# Nanobody design against a Staphylococcus HeH/LEM domain-containing protein

The target was a HeH/LEM domain-containing protein from Staphylococcus, possibly a single domain of it, and the binder was a 125-residue nanobody (VHH).

Target sequence: MSEYIAKANILFDGAVYFTGETLHLTDADASRIKRYIEPINKKTKQPQPQPTKVDYNELTTSELKKLVEERNLDVVATGKNGSPIKADYVKALEQSDE

Starting nanobody: QVQLVESGGGLVQAGGSLRLACIASGRLDDFLLMAWFRQAPGKEREFVAAIDIRDDSTYYGESVKGRFTISRDNAKNTVYLQMNRLKPEDTAVYFCAAEDPTPYNIVVLEEMDFWGQGTQVTVSS

Co-folded model of the target and the binder:
């Protein structure tokens, strides 16, 4: 799901979202009402709860490690003791998405 | 063609009550959602209340929550709006609206498929 700003009053999932409010929609739902919503690019200093399509820098190292393991990615460690740091996990995940 | 006919409007003193009715030419169970809107002179149309025909979930605009109640009677193909503790600010033309079923759970309320012609409600102080 992605974040959108309502440009109209929208009834979705048992709630009314008034104009200017934020709602979370799948890509399919968003395309159906594209004229009545505006996408939010995720770059704010005060983010809401974690979206599905995330900036990997916003995840904890434990969450990143889990993703790397699930995707069978190799992580190049750049940490002081030969240990991977958060940036190493983020790099591996971003490269896998390309 | 679906027709929606509103009735029950009129003049009422502040603090009073009215019940609006919206009679559909077809069966209520053929719709996804029915709703009430209102428009005061010089203002944009405002969402008032909606009822999901499948499960009777109800939704209200903030200015009417706690005072208005939407309900339905399938035997009469009628949706009601019970308006209590009316204020002069409730003065408007009230419209009934209906939405055809869709395979997804999302409705843009300003874009309902069918609209009635409206009934005037005037609340005097």
């Amino acid at each position: 799901m992605s974040e959108y700003i309502a440009k109209a009053n929208i009834l979705f999932d048992g709630a009314v979202y008034f104009t200017g409010e934020t709602l979370h929609l799948t890509d399919a739902d968003a395309s159906r009402i594209k004229r009545y919503i505006e996408p939010i690019n995720k770059k704010t200093k005060q983010p809401q709860p974690q979206p599905t399509k995330v900036d990997y820098n916003e995840l904890t190292t434990s969450e990143l490690k889990k993703l790397v393991e699930e995707r069978n990615l190799d992580v190049v460690a750049t940490g002081k003791n030969g240990s991977p740091i958060k940036a190493d996990y983020v790099k591996a995940l971003e490269q896998s998405d390309e | 063609q679906v027709q929606l006919v509103e009735s029950g409007g009129g003049l009422v003193q502040a603090g009073g009550s009215l019940r609006l009715a919206c009679i559909a030419s077809g069966r209520l169970d053929d719709f996804l959602l029915m709703a009430w809107f209102r428009q005061a002179p010089g203002k944009e149309r405002e969402f008032v209340a909606a009822i999901d025909i499948r499960d009777d979930s109800t939704y209200y605009g903030e200015s009417v929550k706690g005072r208005f109640t939407i309900s339905r009677d399938n035997a009469k193909n009628t949706v009601y709006l019970q308006m209590n503790r009316l204020k002069p600010e409730d003065t408007a033309v009230y419209f009934c609206a209906a939405e055809d079923p869709t395979p997804y759970n999302i409705v843009v309320l300003e874009e309902m498929d069918f609209w009635g012609q409206g009934t005037q409600v005037t609340v005097s102080s």

The site comprised the target's strand and loop residues from A8 to F18, along with L25, Y36 and the helical residues D29, R32 and I33. The starting binder met it mainly through CDR3, whose V107 and L109 formed backbone hydrogen bonds with target L11 and N9. Numbering is sequential along each chain and follows no antibody scheme.

All structures were predicted, and every binding outcome was computed from them rather than measured. Each step mutated the parent, meaning the best binder up to that point.

## 1. L32R and V107L

Benchmarked against the parent, the L32R/V107L variant ranked higher for predicted binding. In CDR3, L107 kept the backbone hydrogen bond to target L11 and also packed against that residue, plausibly because leucine reaches further than valine. Binder N105 gained a backbone hydrogen bond with target D13. CDR1 position 32 made no steady contact before or after, though its contribution was not tested separately. This variant became the parent.

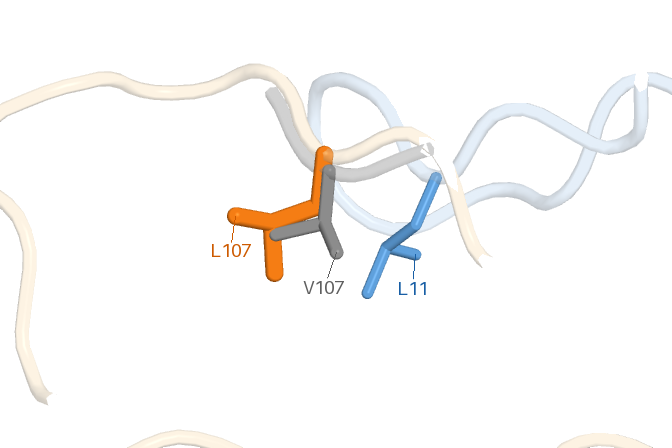
V107L beside target L11, with the old side chain gray, the new one orange and target residues blue. These views use one predicted model apiece and draw its polar contacts as dashes; the discussion ignores those that don't recur across predictions.

## 2. L109S

The binder carrying L109S was predicted to underperform the parent by a wide margin. L109 in CDR3 had paired its backbone with target N9 and packed against N9, L11 and V16. With serine, the binder could not be placed reliably. Serine can make the same backbone bond, so the likely cause was the loss of hydrophobic bulk. L109 stayed.

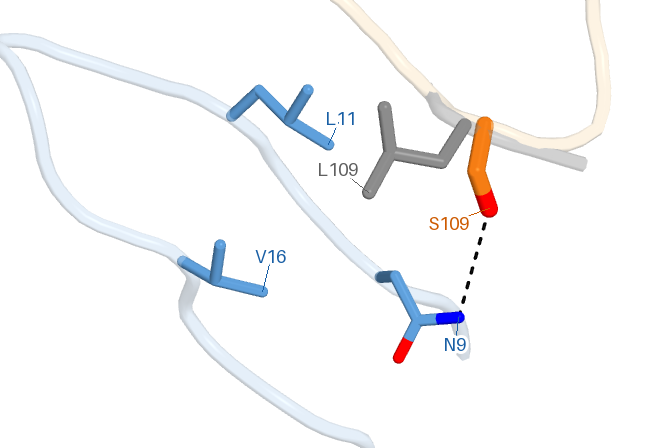
L109S with target N9, L11 and V16.

## 3. Y59T and E111W

Our model estimated that Y59T with E111W sharply diminished binding. Y59 in CDR2 had covered target L11, G14 and V16, while E111 in CDR3 had hydrogen-bonded to target Y36 and rested against it. No dependable complex emerged. Threonine covers less surface and tryptophan lacks the carboxylate, so either could have been responsible. Both were dropped.

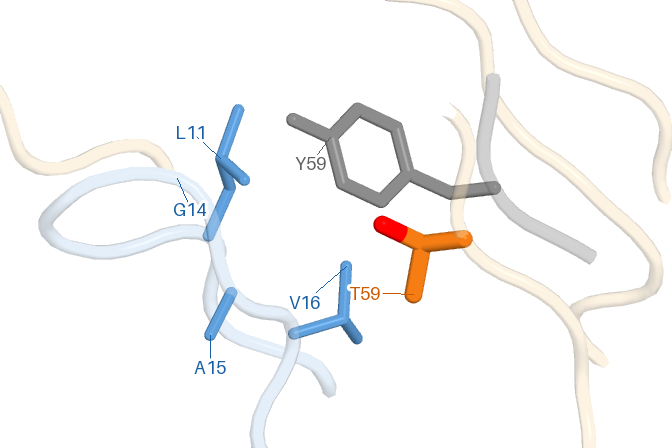
Y59T with target L11, G14, A15 and V16.

## 4. Y59N and V108A

The short version for Y59N with V108A: likely worse binding. Binder N59 hydrogen-bonded to the backbone of target G14 and still touched V16, but no longer L11. In CDR3, A108 kept target Y36 and lost I33. Elsewhere, binder I106 reached target R32, and E111 formed a salt bridge with target R35. These gains apparently did not repay the lost nonpolar packing, and the parent was retained.

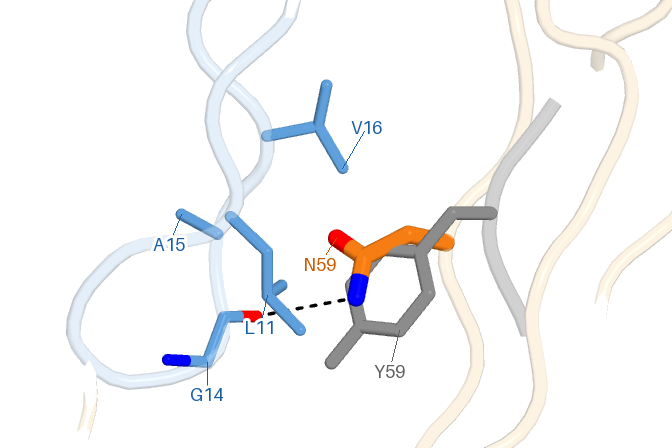
Y59N with target L11, G14, A15 and V16.

## 5. E110K

Compared with the parent, the E110K variant ranked far lower for predicted binding. E110 in CDR3 had packed on target N9 and hydrogen-bonded to both its side chain and its backbone. The lysine variant had no trustworthy bound structure. Lysine reverses the charge and cannot accept hydrogen bonds through its side chain, which probably broke this polar anchor. E110 was kept.

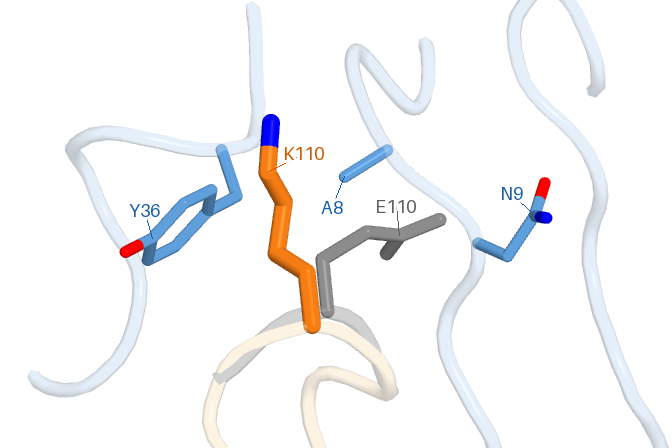
E110K with target A8, N9 and Y36.

## 6. N105T, L109P and E110Y

Carrying N105T, L109P and E110Y, the binder was expected to fall far short of the parent. These CDR3 positions had supplied hydrogen bonds to target D13 and N9, and the variant's placement was uncertain. Proline lacks the backbone NH used in strand pairing, and tyrosine removed the carboxylate at 110, but the effects could not be separated. None was kept.

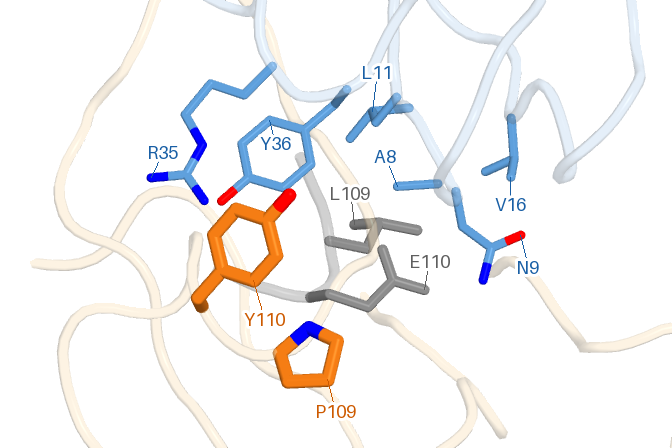
E110Y and L109P, overlaid on the parent's pose, with target A8, N9, L11, V16, R35 and Y36.

## 7. Y59G, I106D and L107K

By our model's estimate, Y59G, I106D and L107K together greatly weakened binding. I106 in CDR3 had nestled among target I10, F12, L25, D29 and I33, with L107 against L11. No convincing pose was found. Putting charges on this largely nonpolar surface, one of them near target D29, was probably costly, as was removing the ring at 59. The parent stood.

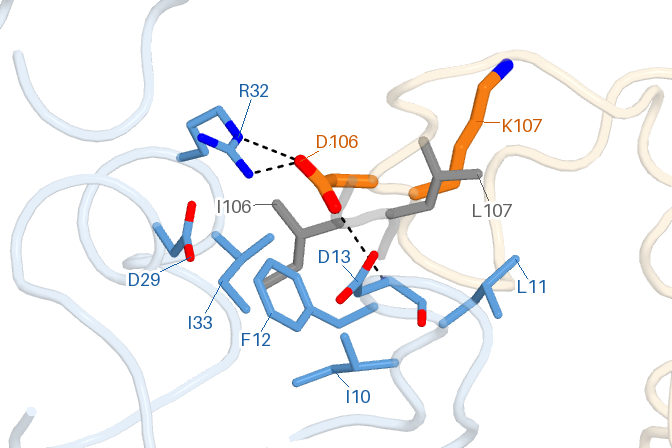
I106D and L107K with target I10, L11, F12, D13, D29, R32 and I33.

## 8. Y59K, N105I and V108L

In brief, Y59K, N105I and V108L likely meant much worse binding. The parent had used these positions to cover target L11, G14 and V16, bond to the D13 backbone, and pack against I33 and Y36. The variant's orientation was unresolved. Lysine offers no flat ring, and leucine may fit differently from the β-branched valine, but neither idea was tested alone. All three were discarded.

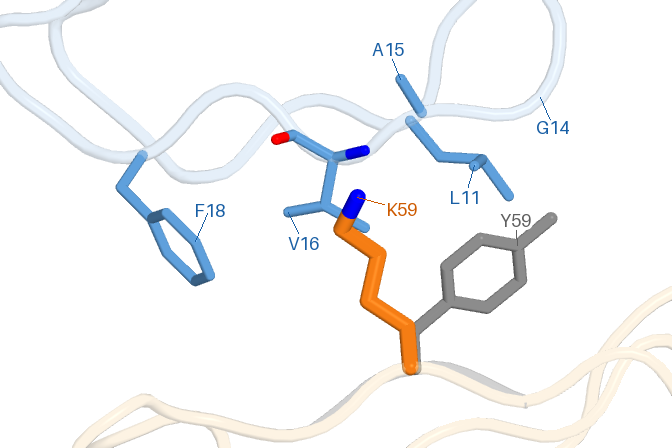
Y59K, overlaid on the parent's pose, with target L11, G14, A15, V16 and F18.

## 9. L33I, Y104K and V108I

Set against the parent, the L33I/Y104K/V108I variant ranked lower for predicted binding. Binder I33 in CDR1 still touched target L11, and I108 added target I10 to its contacts with I33 and Y36. However, K104 in CDR3 lost the tyrosine's packing on target R32, perhaps through repulsion between like charges. Binder N105 also lost its bond to D13, and I106 lost target I10 and L25, possibly displaced by the larger neighbor at 108. The parent was unchanged.

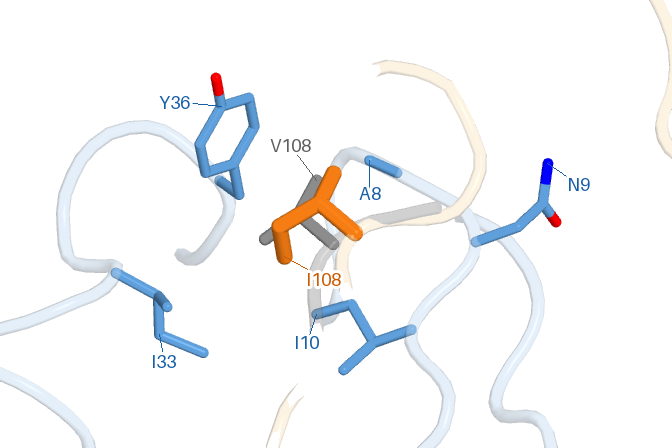
V108I with target A8, N9, I10, I33 and Y36.

## 10. N105F, V108T and L109A

The binder with N105F, V108T and L109A was predicted to bind far less well than the parent. It had no well-defined position on the target, so new contacts could not be read. Alanine removed most of the side chain that had covered target N9, L11 and V16, echoing L109S. Threonine placed a hydroxyl near target I33, and phenylalanine added bulk near D13, either of which may have contributed. The set was dropped.

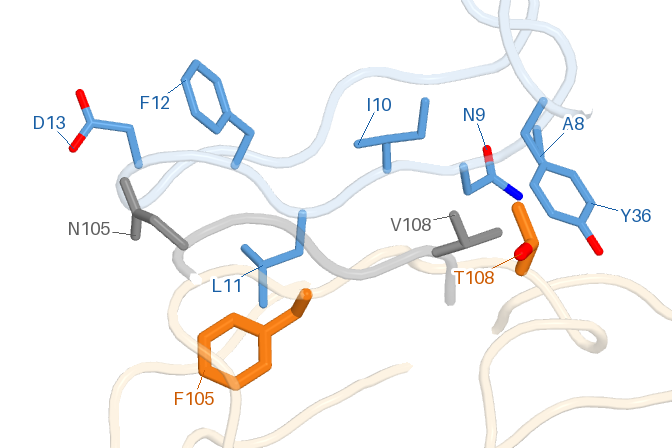
V108T and N105F, overlaid on the parent's pose, with target A8, N9, I10, L11, F12, D13 and Y36.

## 11. M34F, D55S and I106V

Our model estimated that M34F, D55S and I106V left binding about the same. Positions 34 in CDR1 and 55 in CDR2 had no steady target contact in either form. V106 kept target F12, D29 and I33 but gave up I10 and L25, and binder N105 lost its bond to D13. A smaller hydrophobic residue therefore seemed tolerable at 106. The parent stayed in place.

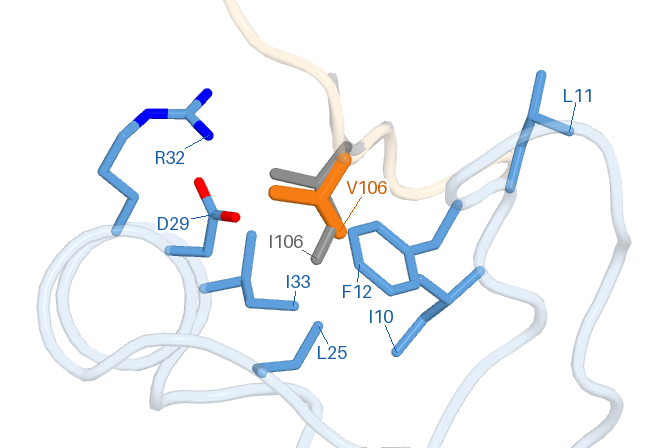
I106V with target I10, L11, F12, L25, D29, R32 and I33.

## 12. I106H and V108Y

For I106H with V108Y, the likely result was much worse binding. The parent's two aliphatic side chains had flanked target I33, one toward F12 and the other toward Y36. The variant yielded no reliable complex. Two larger, more polar rings may have crowded this surface and disturbed the neighboring backbone pairing. Neither was carried forward.

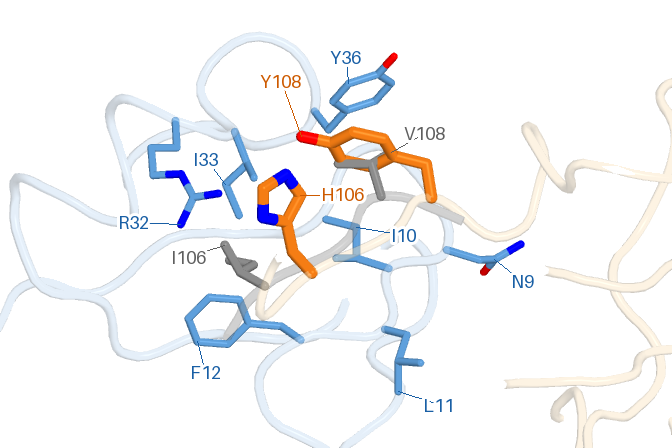
I106H and V108Y with target N9, I10, L11, F12, R32, I33 and Y36.

## 13. D52L, D100L and I106V

Relative to the parent, the D52L/D100L/I106V variant ranked higher for predicted binding. In CDR2, D52 had made no steady contact, whereas L52 packed on target L11. Position 100 in CDR3 remained out of contact, and V106 made the same contacts as in step 11. Binder R32 now reached target L11, framework F47 met N9, and Y59 traded L11 for A15.

Replacing a carboxylate with leucine beside L11 was the most plausible gain, especially as I106V had earlier appeared in a neutral set, although D52L was never isolated. This variant became the parent.

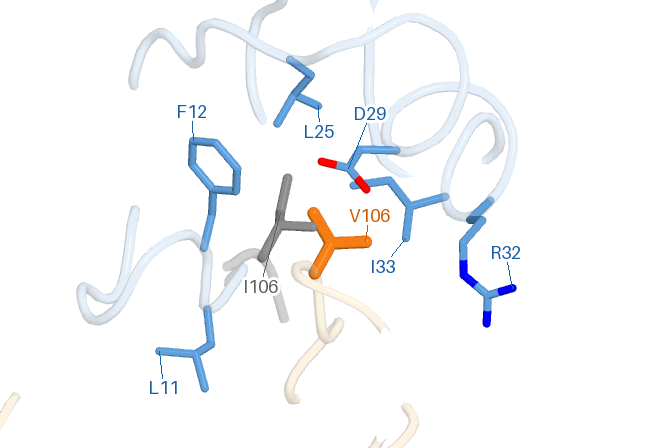
I106V, with the two binders superposed, beside target L11, F12, L25, D29, R32 and I33.

## 14. Y59Q, N105H and E110V

With Y59Q, N105H and E110V, the binder was expected to underperform the parent badly. In that parent, Y59 lay on target A15, V16 and F18, N105 on F12, and E110 on A8 and N9. The variant could not be docked with confidence. Valine cannot make glutamate's side-chain hydrogen bonds to N9, and glutamine lacks a ring, so there was more than one plausible cause. None was retained.

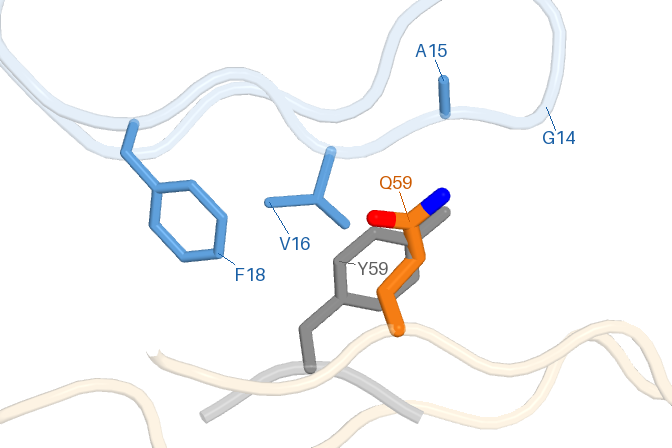
Y59Q with target G14, A15, V16 and F18.

## 15. Y59W

Our model estimated that Y59W boosted binding. W59 packed on the same target residues as the tyrosine had, A15, V16 and F18, so the contacts alone did not explain the gain. The broader indole may have covered this nonpolar patch more fully, consistent with the poorer predictions for every non-aromatic variant at 59, although those all carried other mutations. W59 joined the parent.

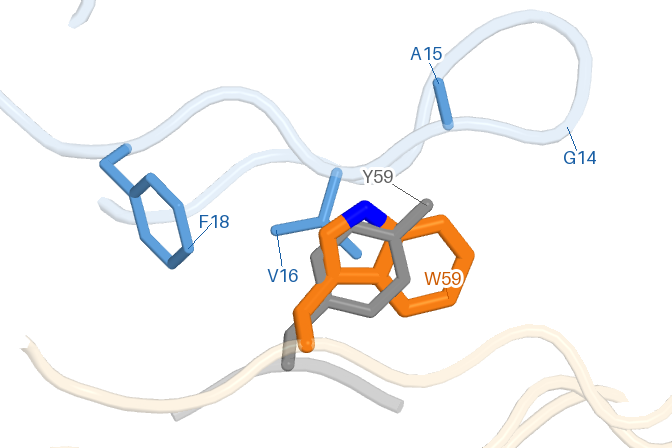
Y59W with target G14, A15, V16 and F18.

## 16. W59T and V108S

The short version for W59T with V108S: likely far worse binding. No credible bound arrangement was obtained. Small hydroxyl-bearing residues replaced both the ring over target A15, V16 and F18 and the valine against I33 and Y36, presumably weakening two separate patches at once. The parent was kept.

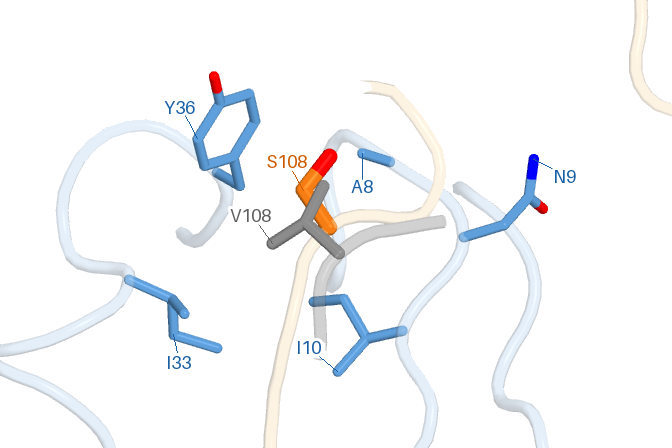
V108S, overlaid on the parent's pose, with target A8, N9, I10, I33 and Y36.

## 17. L33Y and N105Y

Benchmarked against the parent, the L33Y/N105Y variant ranked far lower for predicted binding. Binder L33 had only grazed target L11, and N105 had rested on F12. The variant's pose was uncertain, and those modest contacts did not account for so large a drop. Crowding or an altered loop shape was possible. Neither tyrosine was kept.

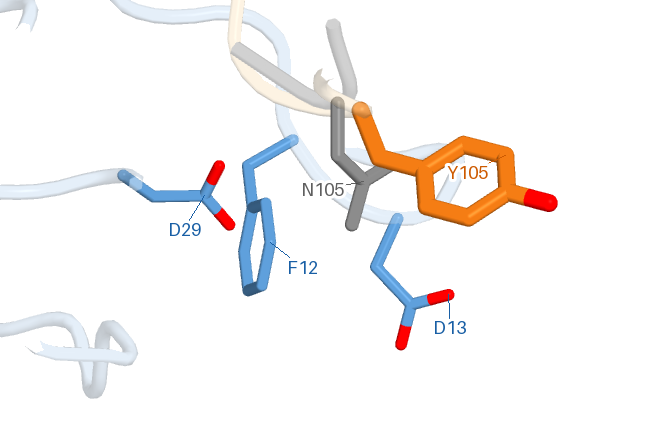
N105Y with target F12, D13 and D29.

## 18. R54K and L109F

The binder carrying R54K and L109F was predicted to trail the parent by a long way. In CDR2, K54 lost the arginine's marginal contact with target G14. F109 kept the backbone bond to N9 and packing on N9, L11 and V16, but lost I10. Binder R32 and L52 came off target L11, and L52 also left G14, despite new contacts from W59 to L11 and from E111 to target R35. The bulkier ring may have upset the packing around L11. Both mutations were dropped.

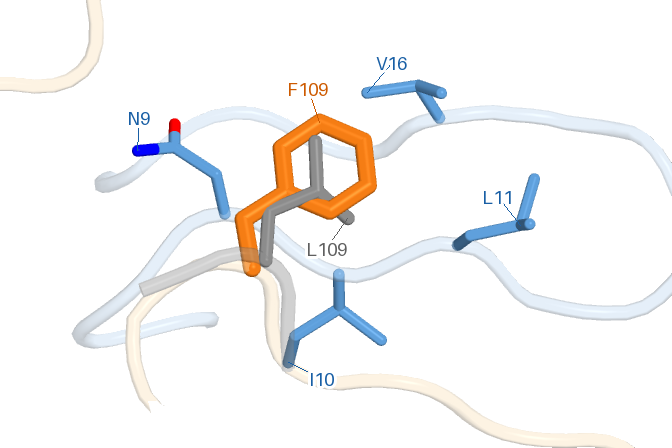
L109F with target N9, I10, L11 and V16.

## The resulting design

The best binder came from step 15 and carried L32R, D52L, Y59W, D100L, I106V and V107L. Its predicted binding was far better than the starting nanobody's, and its interface was modelled with confidence.

Final sequence: QVQLVESGGGLVQAGGSLRLACIASGRLDDFRLMAWFRQAPGKEREFVAAILIRDDSTWYGESVKGRFTISRDNAKNTVYLQMNRLKPEDTAVYFCAAELPTPYNVLVLEEMDFWGQGTQVTVSS

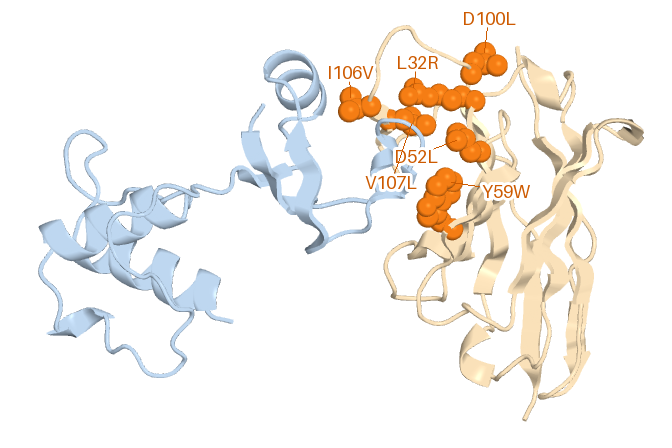
The whole final complex, with the target pale blue, the binder pale orange and side chains that differ from the start as orange spheres.

## What this target wants from a binder

The predictions favored a CDR3 that paired its backbone with target L11 and N9 through positions 107 and 109, with leucine at both. They favored compact aliphatic residues on either side of target I33: valine or isoleucine at 106, and valine at 108. Glutamate at 110 anchored target N9. The best design also retained Y104 against target R32, N105 against F12 and E111 against Y36, though these were never tested alone.

Outside CDR3, the predictions favored a large aromatic at 59, preferably tryptophan, over target A15, V16 and F18. Extra packing around target L11, from binder L52 and R32, also accompanied better predicted binding.

The clearest things to avoid were serine at 109 and lysine at 110, each of which caused a large predicted loss alone. Evidence from combined mutations also argued against non-aromatic residues at 59, charges at 106 and 107, rings at 105, 106, 108 or 109, small or polar residues at 108, and proline within the paired backbone.